# Shaping a minibinder against a STAS/SEC14 domain-containing protein

The starting design is a 66-residue minibinder that lays a helix and a strand against a STAS/SEC14 domain-containing protein from Acidobacteriota. All structures and outcomes here are a model's predictions, plausible but untested by experiment.

Target: MNKDRPYIIKLENREKYLYALVSGKTLTSEIAKMYWDEIAEMCCTLKKSKIMIEKDFVKSVSPPEMLEMGVYLGKILSGKKIAFLDQYKNESINELGKVIARNKGVIMRIFKNTEDAEKWLIGG

Starting design: MRLAEIVREVLRRFDRRLPPDRAPPLVVYRRRDGDSSDVDIEIKTPNKVRRFRAIMENGRSLLLEE

Structure prediction before any mutation:
């Protein structure tokens, strides 16, 4: 039996960007697609082009899954500016996702703290 | 039902004339539990906080202000 507590998502409409916190135990491609879809549609609804996302999953997806997600981000979030933070040290897998998404037109950077992320997101 | 659909309905009830790019500060929180999920939405204005809850059950949704 798959006792799936799939994830929690919190979205905040901030003045200059959409903030997202996504949290769970094990990230899957299906969960990631679900929350990115929610984020993309909310950006459309609230007319936001800038996103700060904090990821809080203990285990991330595999490299092939991350490649697929990076390509998917290019389909739904091309031209958006994304400041990305991870609560856990998934540095190499997150870098892979960033590189693929950037290749597909997403303006993405990874940060270690929200203050630096906000400065970059708002200022440039 | 997507969170954005719920937020659009909440904003319509809040102020039908308010354009989406001028939406007030709001927080949306979703917890999924089994086949149902509840969505909490909080709109903060200078004077008060308005709270809405969306209850989704068997493909239907009900939006309540609390």
């Amino acid at each position: 039996m798959n006792k799936d507590r799939p994830y929690i998502i919190k979205l905040e409409n901030r003045e200059k960007y959409l903030y997202a916190l996504v949290s769970g135990k094990t990230l899957t491609s299906e969960i990631a697609k679900m929350y990115w879809d929610e984020i993309a549609e909310m950006c459309c609804t609230l007319k936001k082009s800038k996103i700060m996302i904090e990821k809080d999953f203990v285990k991330s997806v595999s490299p092939p899954e991350m490649l697929e997600m990076g390509v998917y981000l290019g389909k739904i979030l091309s031209g958006k500016k994304i400041a990305f933070l991870d609560q856990y040290k998934n540095e190499s897998i997150n870098e892979l996702g960033k590189v693929i998404a950037r290749n597909k037109g997403v303006i993405m950077r990874i940060f270690k703290n929200t203050e630096d992320a906000e400065k970059w997101l708002i200022g440039g | 039902m997507r969170l954005a659909e719920i937020v659009r309905e909440v904003l319509r009830r809040f102020d039908r004339r308010l354009p989406p790019d001028r939406a007030p500060p709001l927080v949306v929180y979703r917890r999924r539990d089994g086949d149902s999920s509840d969505v909490d939405i909080e709109i903060k204005t200078p004077n008060k906080v308005r709270r809405f809850r969306a209850i989704m059950e068997n493909g239907r949704s009900l939006l309540l202000e609390e």

The binder's first strand pairs with a target strand, with backbone hydrogen bonds from Leu26, Val28 and Arg30 to target Asn13, Leu11 and Ile9. Its first helix rests along target Glu38, Glu41, Met42 and Thr45, and the loop between helix and strand reaches target Lys47 and Asn13.

Each round mutates the binder, starting from and compared with the best design so far. Mutations carry forward only if the modelled interaction gets stronger.

## The paired strand and its approach loop

Round 1. What happens with p.Leu26Gly, p.Asp35Ser and p.Met56Leu?

Prediction: The modelled interaction gets much weaker, and the binder has no reliable placement. Of these positions, only Leu26 had a steady contact, with target Asn13. Glycine removes its side chain and favors strands poorly, which may loosen the pairing, though the other mutations could affect the fold.

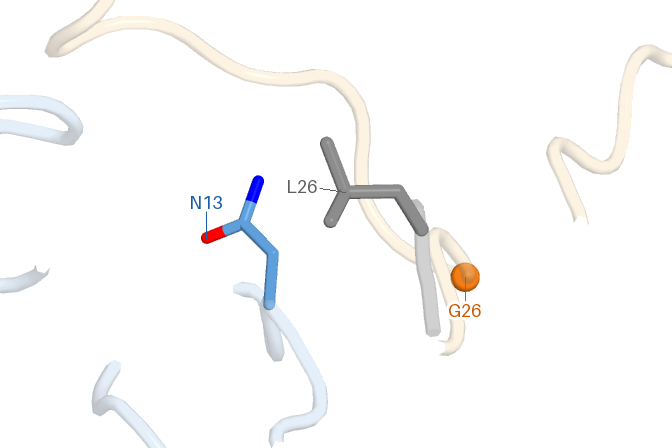
p.Leu26Gly is overlaid on the earlier pose beside target Asn13, with the old side chain gray, the new orange and target residues blue. These views use one predicted model apiece and draw its polar contacts as dashes; a bond that most other predictions lack is treated as absent in the text.

Round 2. How do p.Asp21Glu, p.Ala23Lys and p.Arg32Met fare?

Prediction: They weaken the modelled interaction. The binder loop loses its contact with target Lys47 and its backbone hydrogen bonds to target Asn13. Met32 gains a backbone bond to target Tyr7, apparently too little to compensate.

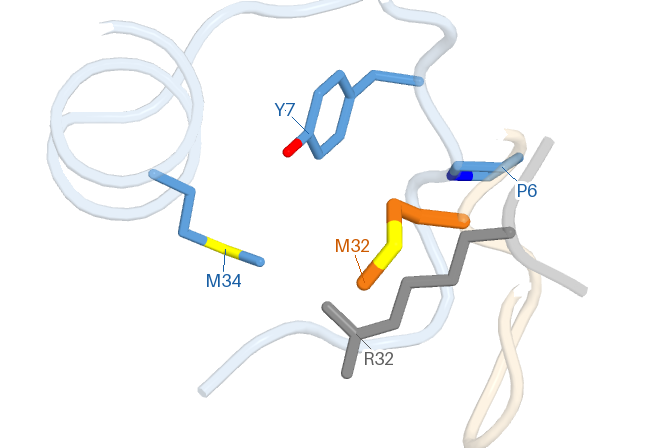
p.Arg32Met is shown with target Pro6, Tyr7 and Met34.

Round 3. What follows from p.Asp21Asn and p.Arg31Glu?

Prediction: The modelled interaction holds about steady. Asn21 still rests against target Lys47, suggesting that a negative charge there is dispensable. Glu31 settles against target Ile8 and binder Arg32 bonds to target Tyr7, while binder Ala4 loses target Met42.

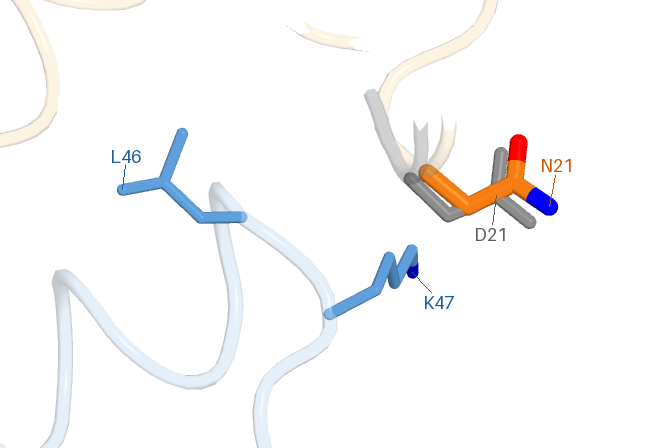
p.Asp21Asn is shown with target Leu46 and Lys47.

Round 4. What about p.Pro20Asp, p.Ala23Val and p.Arg31Lys?

Prediction: The modelled interaction gets weaker. Val23 keeps the backbone bond to target Asn13 and adds contact with target Leu46, and Lys31 only grazes target Ile8, as arginine did. Asp20 gives up proline's light contact with target Thr45, Leu46 and Lys47, and perhaps some useful loop rigidity.

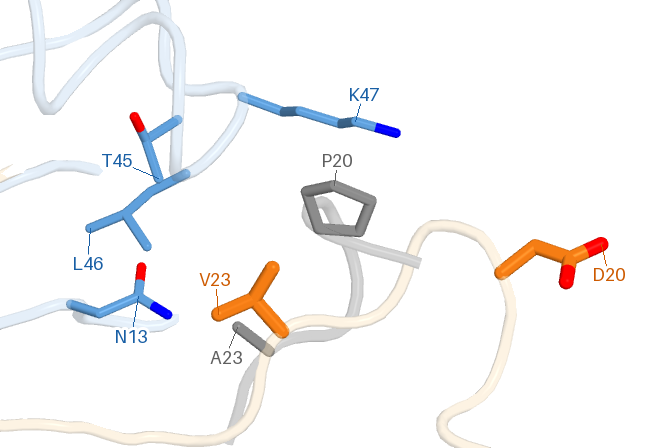
p.Ala23Val and p.Pro20Asp appear with target Asn13, Thr45, Leu46 and Lys47.

## The helix face and neighboring positions

Round 5. What do p.Leu3Gly, p.Ala23Pro and p.Arg31Tyr do?

Prediction: The modelled interaction becomes far weaker, with no dependable pose. Glycine strips away the side chain that lay against target Ile9 and Glu38, and Pro23 could distort the loop that bonds to target Asn13. Their effects cannot be separated from that of Tyr31.

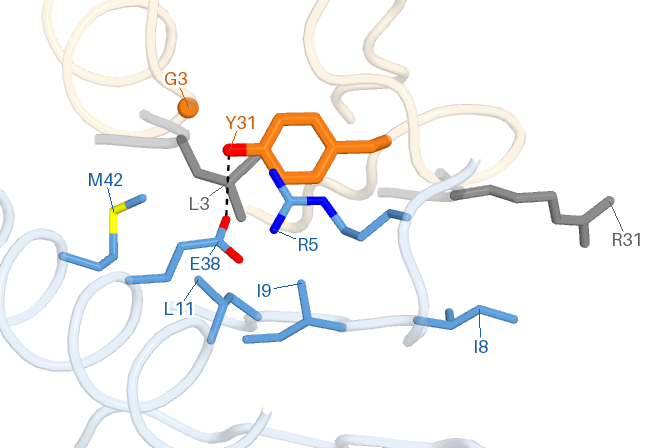
p.Leu3Gly and p.Arg31Tyr appear with target Arg5, Ile8, Ile9, Leu11, Glu38 and Met42.

Round 6. How does the design respond to p.Pro20His and p.Arg31Leu?

Prediction: Its modelled interaction weakens sharply, and its placement becomes uncertain. Both original residues only brushed the target, so their contacts do not explain this. Binder Pro20 may matter by shaping the loop.

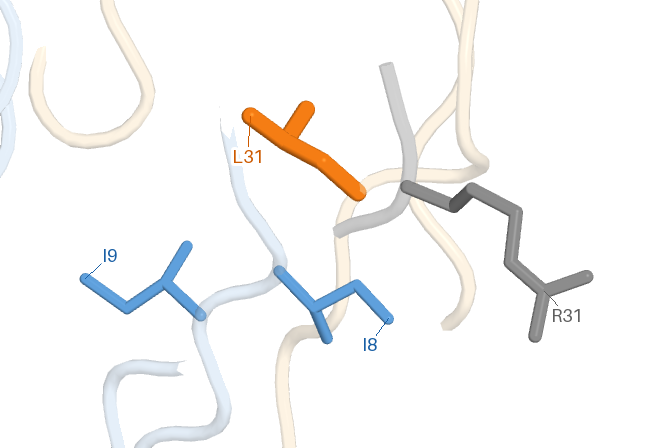
p.Arg31Leu is overlaid on the earlier pose beside target Ile8 and Ile9.

Round 7. What comes of p.Val7Arg with p.Arg8Lys?

Prediction: The modelled interaction is much weaker, and no clear pose emerges. Val7 sat against target Met42, a nonpolar spot probably ill suited to a long, charged arginine. Arg8 formed a salt bridge with target Glu41 and a hydrogen bond to target Thr45, a double role lysine may not reproduce.

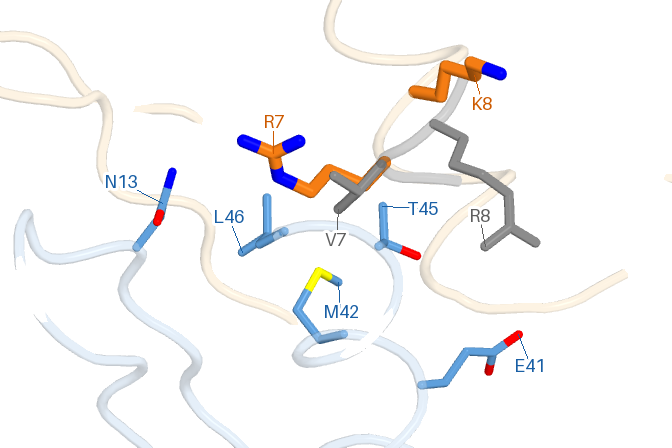
p.Val7Arg and p.Arg8Lys appear with target Asn13, Glu41, Met42, Thr45 and Leu46.

Round 8. What is the effect of p.Leu11Phe and p.Asp21Ser?

Prediction: The modelled interaction weakens greatly. Ser21 still meets target Lys47, but Phe11 loses leucine's faint contact with target Leu46, and binder Pro24 no longer bonds to target Asn13. These modest changes hardly explain so large a drop.

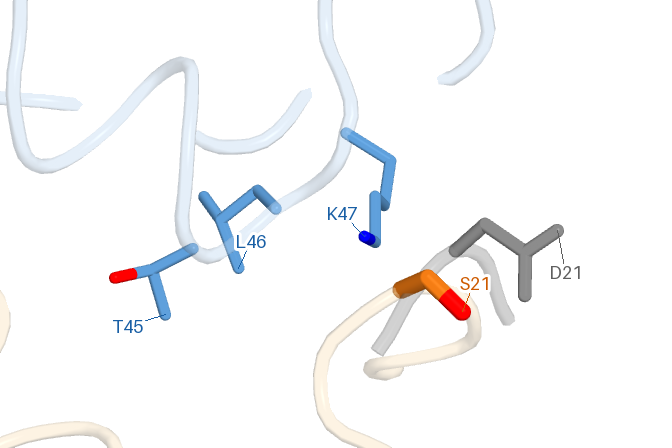
p.Asp21Ser is shown with target Thr45, Leu46 and Lys47.

Round 9. How do p.Arg2Tyr and p.Ala23Glu turn out?

Prediction: They leave the modelled interaction far weaker and the pose unresolved. Tyrosine cannot replace Arg2's salt bridges to target Asp37 and Glu41, a plausible cost on this acidic helix. Glu23 may also disturb the loop beside target Asn13.

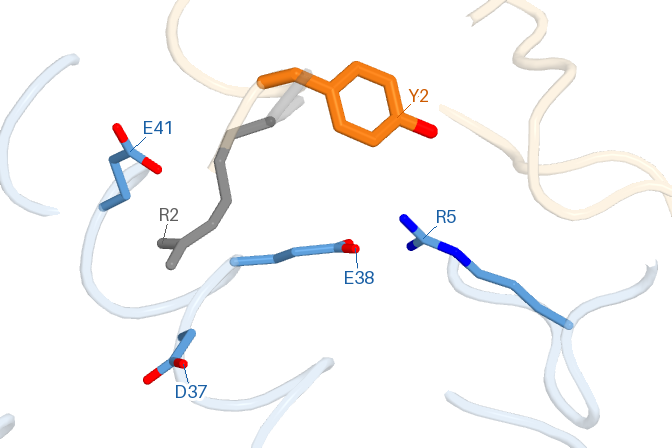
p.Arg2Tyr is shown with target Arg5, Asp37, Glu38 and Glu41.

Round 10. What happens with p.Ala4Leu, p.Pro20Val and p.Arg32Gln?

Prediction: The modelled interaction gets much weaker. Ala4 fitted against target Glu41 and Met42, whereas Leu4 meets target Thr45, as does Val20. Binder Arg8 loses its salt bridge and binder Leu3 its backbone bond, suggesting that the added bulk shifts the helix. Gln32 gains contacts with target Tyr7 and Met34.

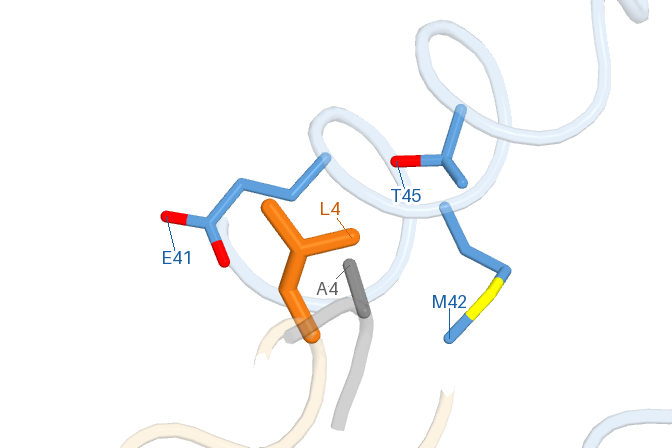
p.Ala4Leu is shown with target Glu41, Met42 and Thr45.

Round 11. What about p.Arg2Tyr, p.Leu3Trp and p.Ala4Arg?

Prediction: A far weaker modelled interaction results, without a trustworthy pose. Position 2 loses the charge that paired with target Asp37 and Glu41, and the large side chains at 3 and 4 probably crowd the target helix.

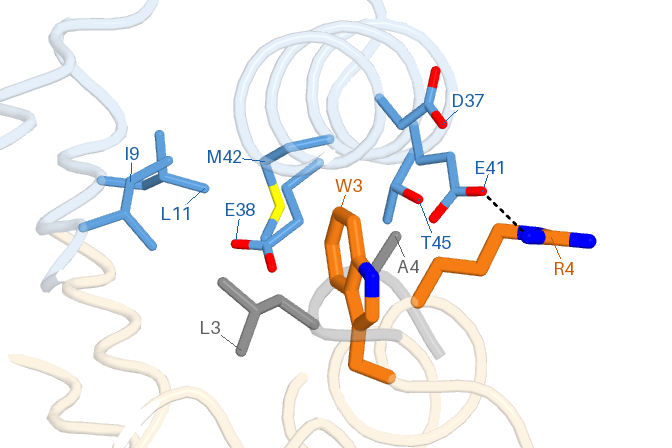
p.Leu3Trp and p.Ala4Arg appear with target Ile9, Leu11, Asp37, Glu38, Glu41, Met42 and Thr45.

## Across the strand, loop and helix

Round 12. What do p.Tyr29Lys and p.Arg32Gln do?

Prediction: The modelled interaction gets stronger, and both mutations carry forward. Lys29 lies against target Ile8 and Lys10, as tyrosine did. Where Arg32 had no steady contact, Gln32 rests on target Tyr7 and bonds to its backbone, extending the strand pairing. Binder Leu3 and Val28 also gain nonpolar contact with target Leu11. That closer fit may matter, since the Tyr7 bond appeared in round 3 without a net gain. Neither mutation can be credited alone.

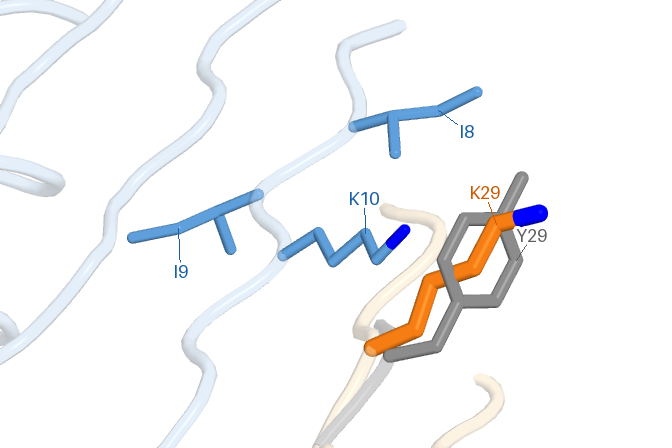
p.Tyr29Lys is shown with target Ile8, Ile9 and Lys10.

Round 13. How do p.Ala4Leu and p.Pro25Lys fare?

Prediction: The modelled interaction weakens sharply, and the binder cannot be placed reliably. Leucine again seems too large for alanine's place against target Glu41 and Met42. Pro25 only skimmed target Asn13 but may have braced the loop.

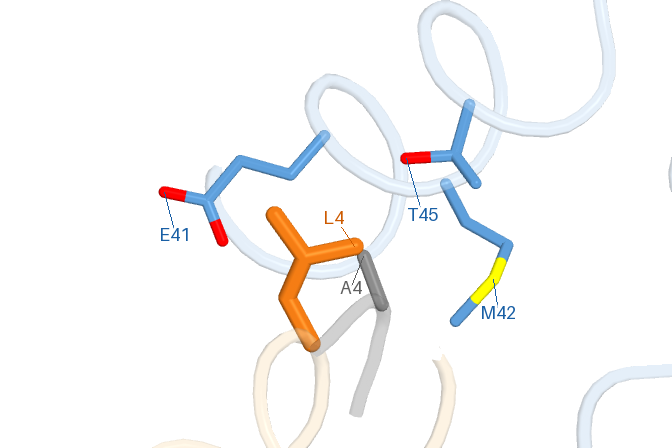
p.Ala4Leu appears with target Glu41, Met42 and Thr45.

Round 14. What follows from p.Ile6Val, p.Pro20Arg and p.Asp33Glu?

Prediction: They make the modelled interaction much weaker. Position 20 loses target Lys47, position 33 loses target Pro6, and binder Leu3 and Val28 stop resting on target Leu11. Neither residue at binder position 6 has a steady target contact. The scattered losses suggest that the whole binder shifts.

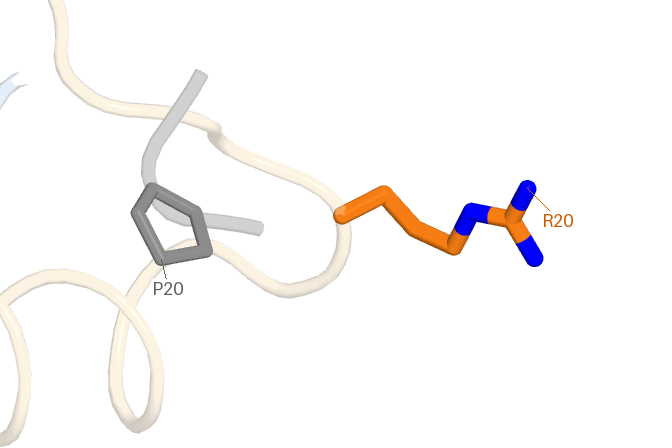
p.Pro20Arg is shown with the old binder overlaid on the new pose and no target residue near enough to draw.

Round 15. What comes of p.Arg2Lys with p.Ala4Leu?

Prediction: The modelled interaction becomes far weaker. Lys2 keeps the salt bridge to target Glu41 but not to Asp37. Leu4 trades target Met42 for Thr45, and binder Leu3 loses target Ile9 and Leu11, again consistent with a displaced helix.

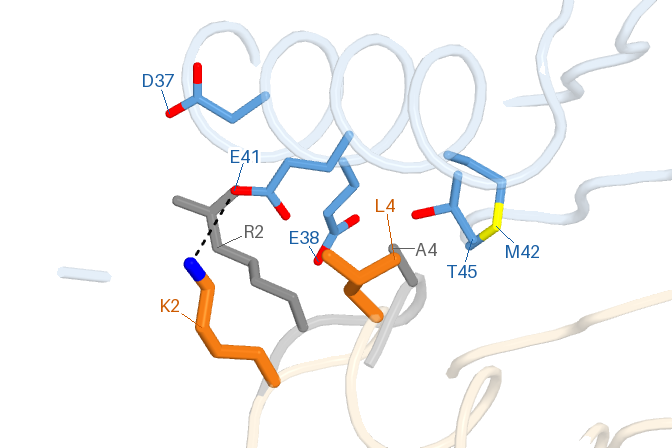
p.Ala4Leu and p.Arg2Lys appear with target Asp37, Glu38, Glu41, Met42 and Thr45.

Round 16. What is the effect of p.Leu26Phe, p.Val27Leu and p.Gln32Asn?

Prediction: The modelled interaction is essentially unchanged. Phe26 keeps the pairing with target Asn13 and reaches target Leu46, while Leu27 preserves contact with target Lys10 and Glu12. The shorter Asn32 loses the bond to target Tyr7, so gains and losses may cancel.

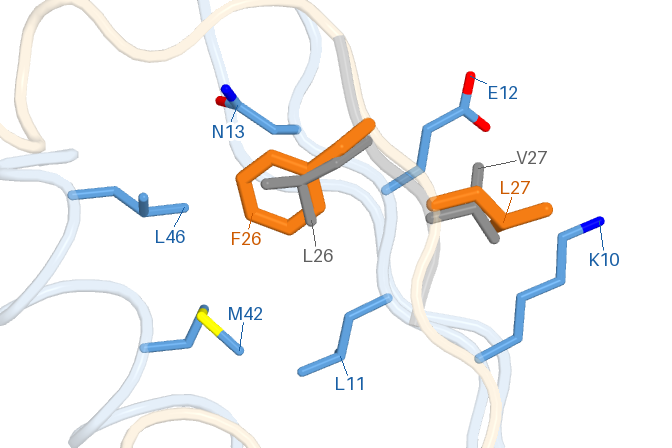
p.Leu26Phe and p.Val27Leu appear with target Lys10, Leu11, Glu12, Asn13, Met42 and Leu46.

Round 17. How do p.Ala4Gly, p.Pro20Leu and p.Lys29Glu turn out?

Prediction: The modelled interaction weakens greatly. Gly4 makes a backbone bond to target Glu41 but lacks alanine's snug contacts, and Leu20 leaves target Lys47. Glu29 loses target Lys10 despite their opposite charges. Binder Leu3 also slips off target Ile9 and Leu11, suggesting a reseated helix.

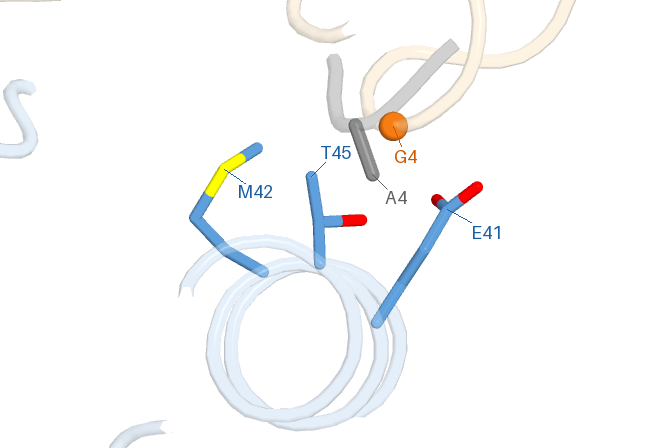
p.Ala4Gly is shown with target Glu41, Met42 and Thr45.

Round 18. What happens with p.Arg2Gln, p.Leu3Tyr and p.Arg8Glu?

Prediction: The modelled interaction gets much weaker, with no settled pose. Both arginines that paired with target Glu41 are gone, and Glu8 probably repels it. Tyr3 may also overfill leucine's place against target Ile9, Leu11 and Glu38.

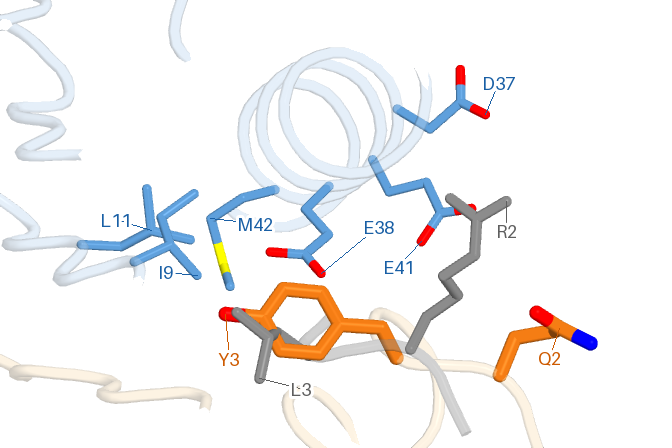
p.Leu3Tyr and p.Arg2Gln appear with target Ile9, Leu11, Asp37, Glu38, Glu41 and Met42.

Round 19. What do p.Arg30Ala, p.Asp38Ile and p.Asn47Glu do?

Prediction: They strengthen the modelled interaction and are all kept. Ala30 gives up the salt bridge to target Glu38, retains the backbone bond to target Ile9 and meets target Arg5. Binder Ser37 now hydrogen-bonds to that arginine and Gln32 touches target Asp4, although binder Leu3 loses some contacts. Ile38 and Glu47, like their predecessors, make no steady target contact. Removing a long, positive side chain may let target Arg5 approach, but no mutation here is tested alone.

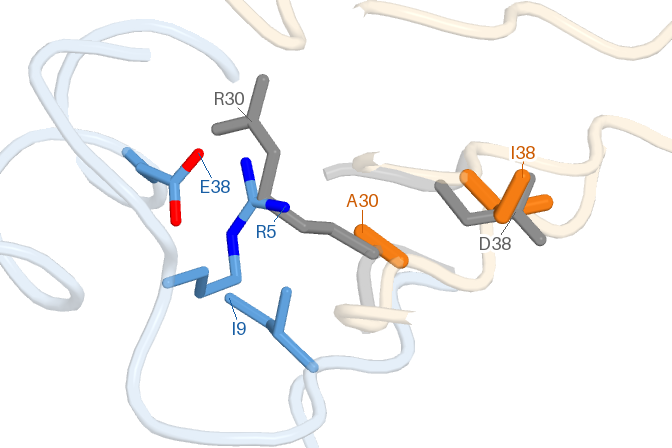
p.Arg30Ala and p.Asp38Ile appear with target Arg5, Ile9 and Glu38.

## The whole interface

The overall best design comes from round 19 and carries p.Tyr29Lys, p.Arg30Ala, p.Arg32Gln, p.Asp38Ile and p.Asn47Glu. Its modelled interaction is much stronger than the starting design's, and its interface is predicted with confidence.

Final design: MRLAEIVREVLRRFDRRLPPDRAPPLVVKARQDGDSSIVDIEIKTPEKVRRFRAIMENGRSLLLEE

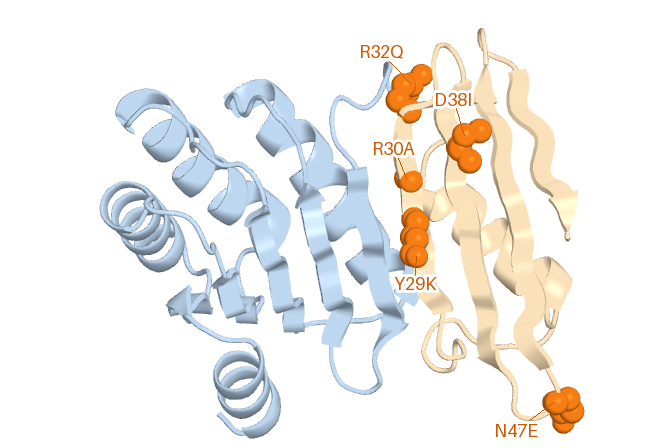
The final complex shows the target in pale blue and the binder in pale orange, with side chains changed from the start as orange spheres.

The predictions favor a binder strand whose backbone pairs through positions 26, 28 and 30 with target Asn13, Leu11 and Ile9. Nonpolar side chains suit binder positions 26 to 28, with room for larger ones at 26 and 27. Lys29, Ala30 and Gln32 are favored in combination with Ile38 and Glu47, even though Lys29 sits near the like-charged target Lys10.

Against the target's acidic helix, the predictions favor binder Arg2 for a salt bridge to target Glu41, Arg8 for a hydrogen bond to target Thr45, and nonpolar Leu3, Ala4 and Val7 between them. In the binder loop, they favor Pro20, aspartate or asparagine at 21, and a small Ala23.

Because mutations always come in groups, the cautions are inferences: avoid glycine at binder positions 3, 4 or 26, extra bulk at 3 or 4, charge at 7, and replacement of Arg2, Arg8, Pro20 or Ala23.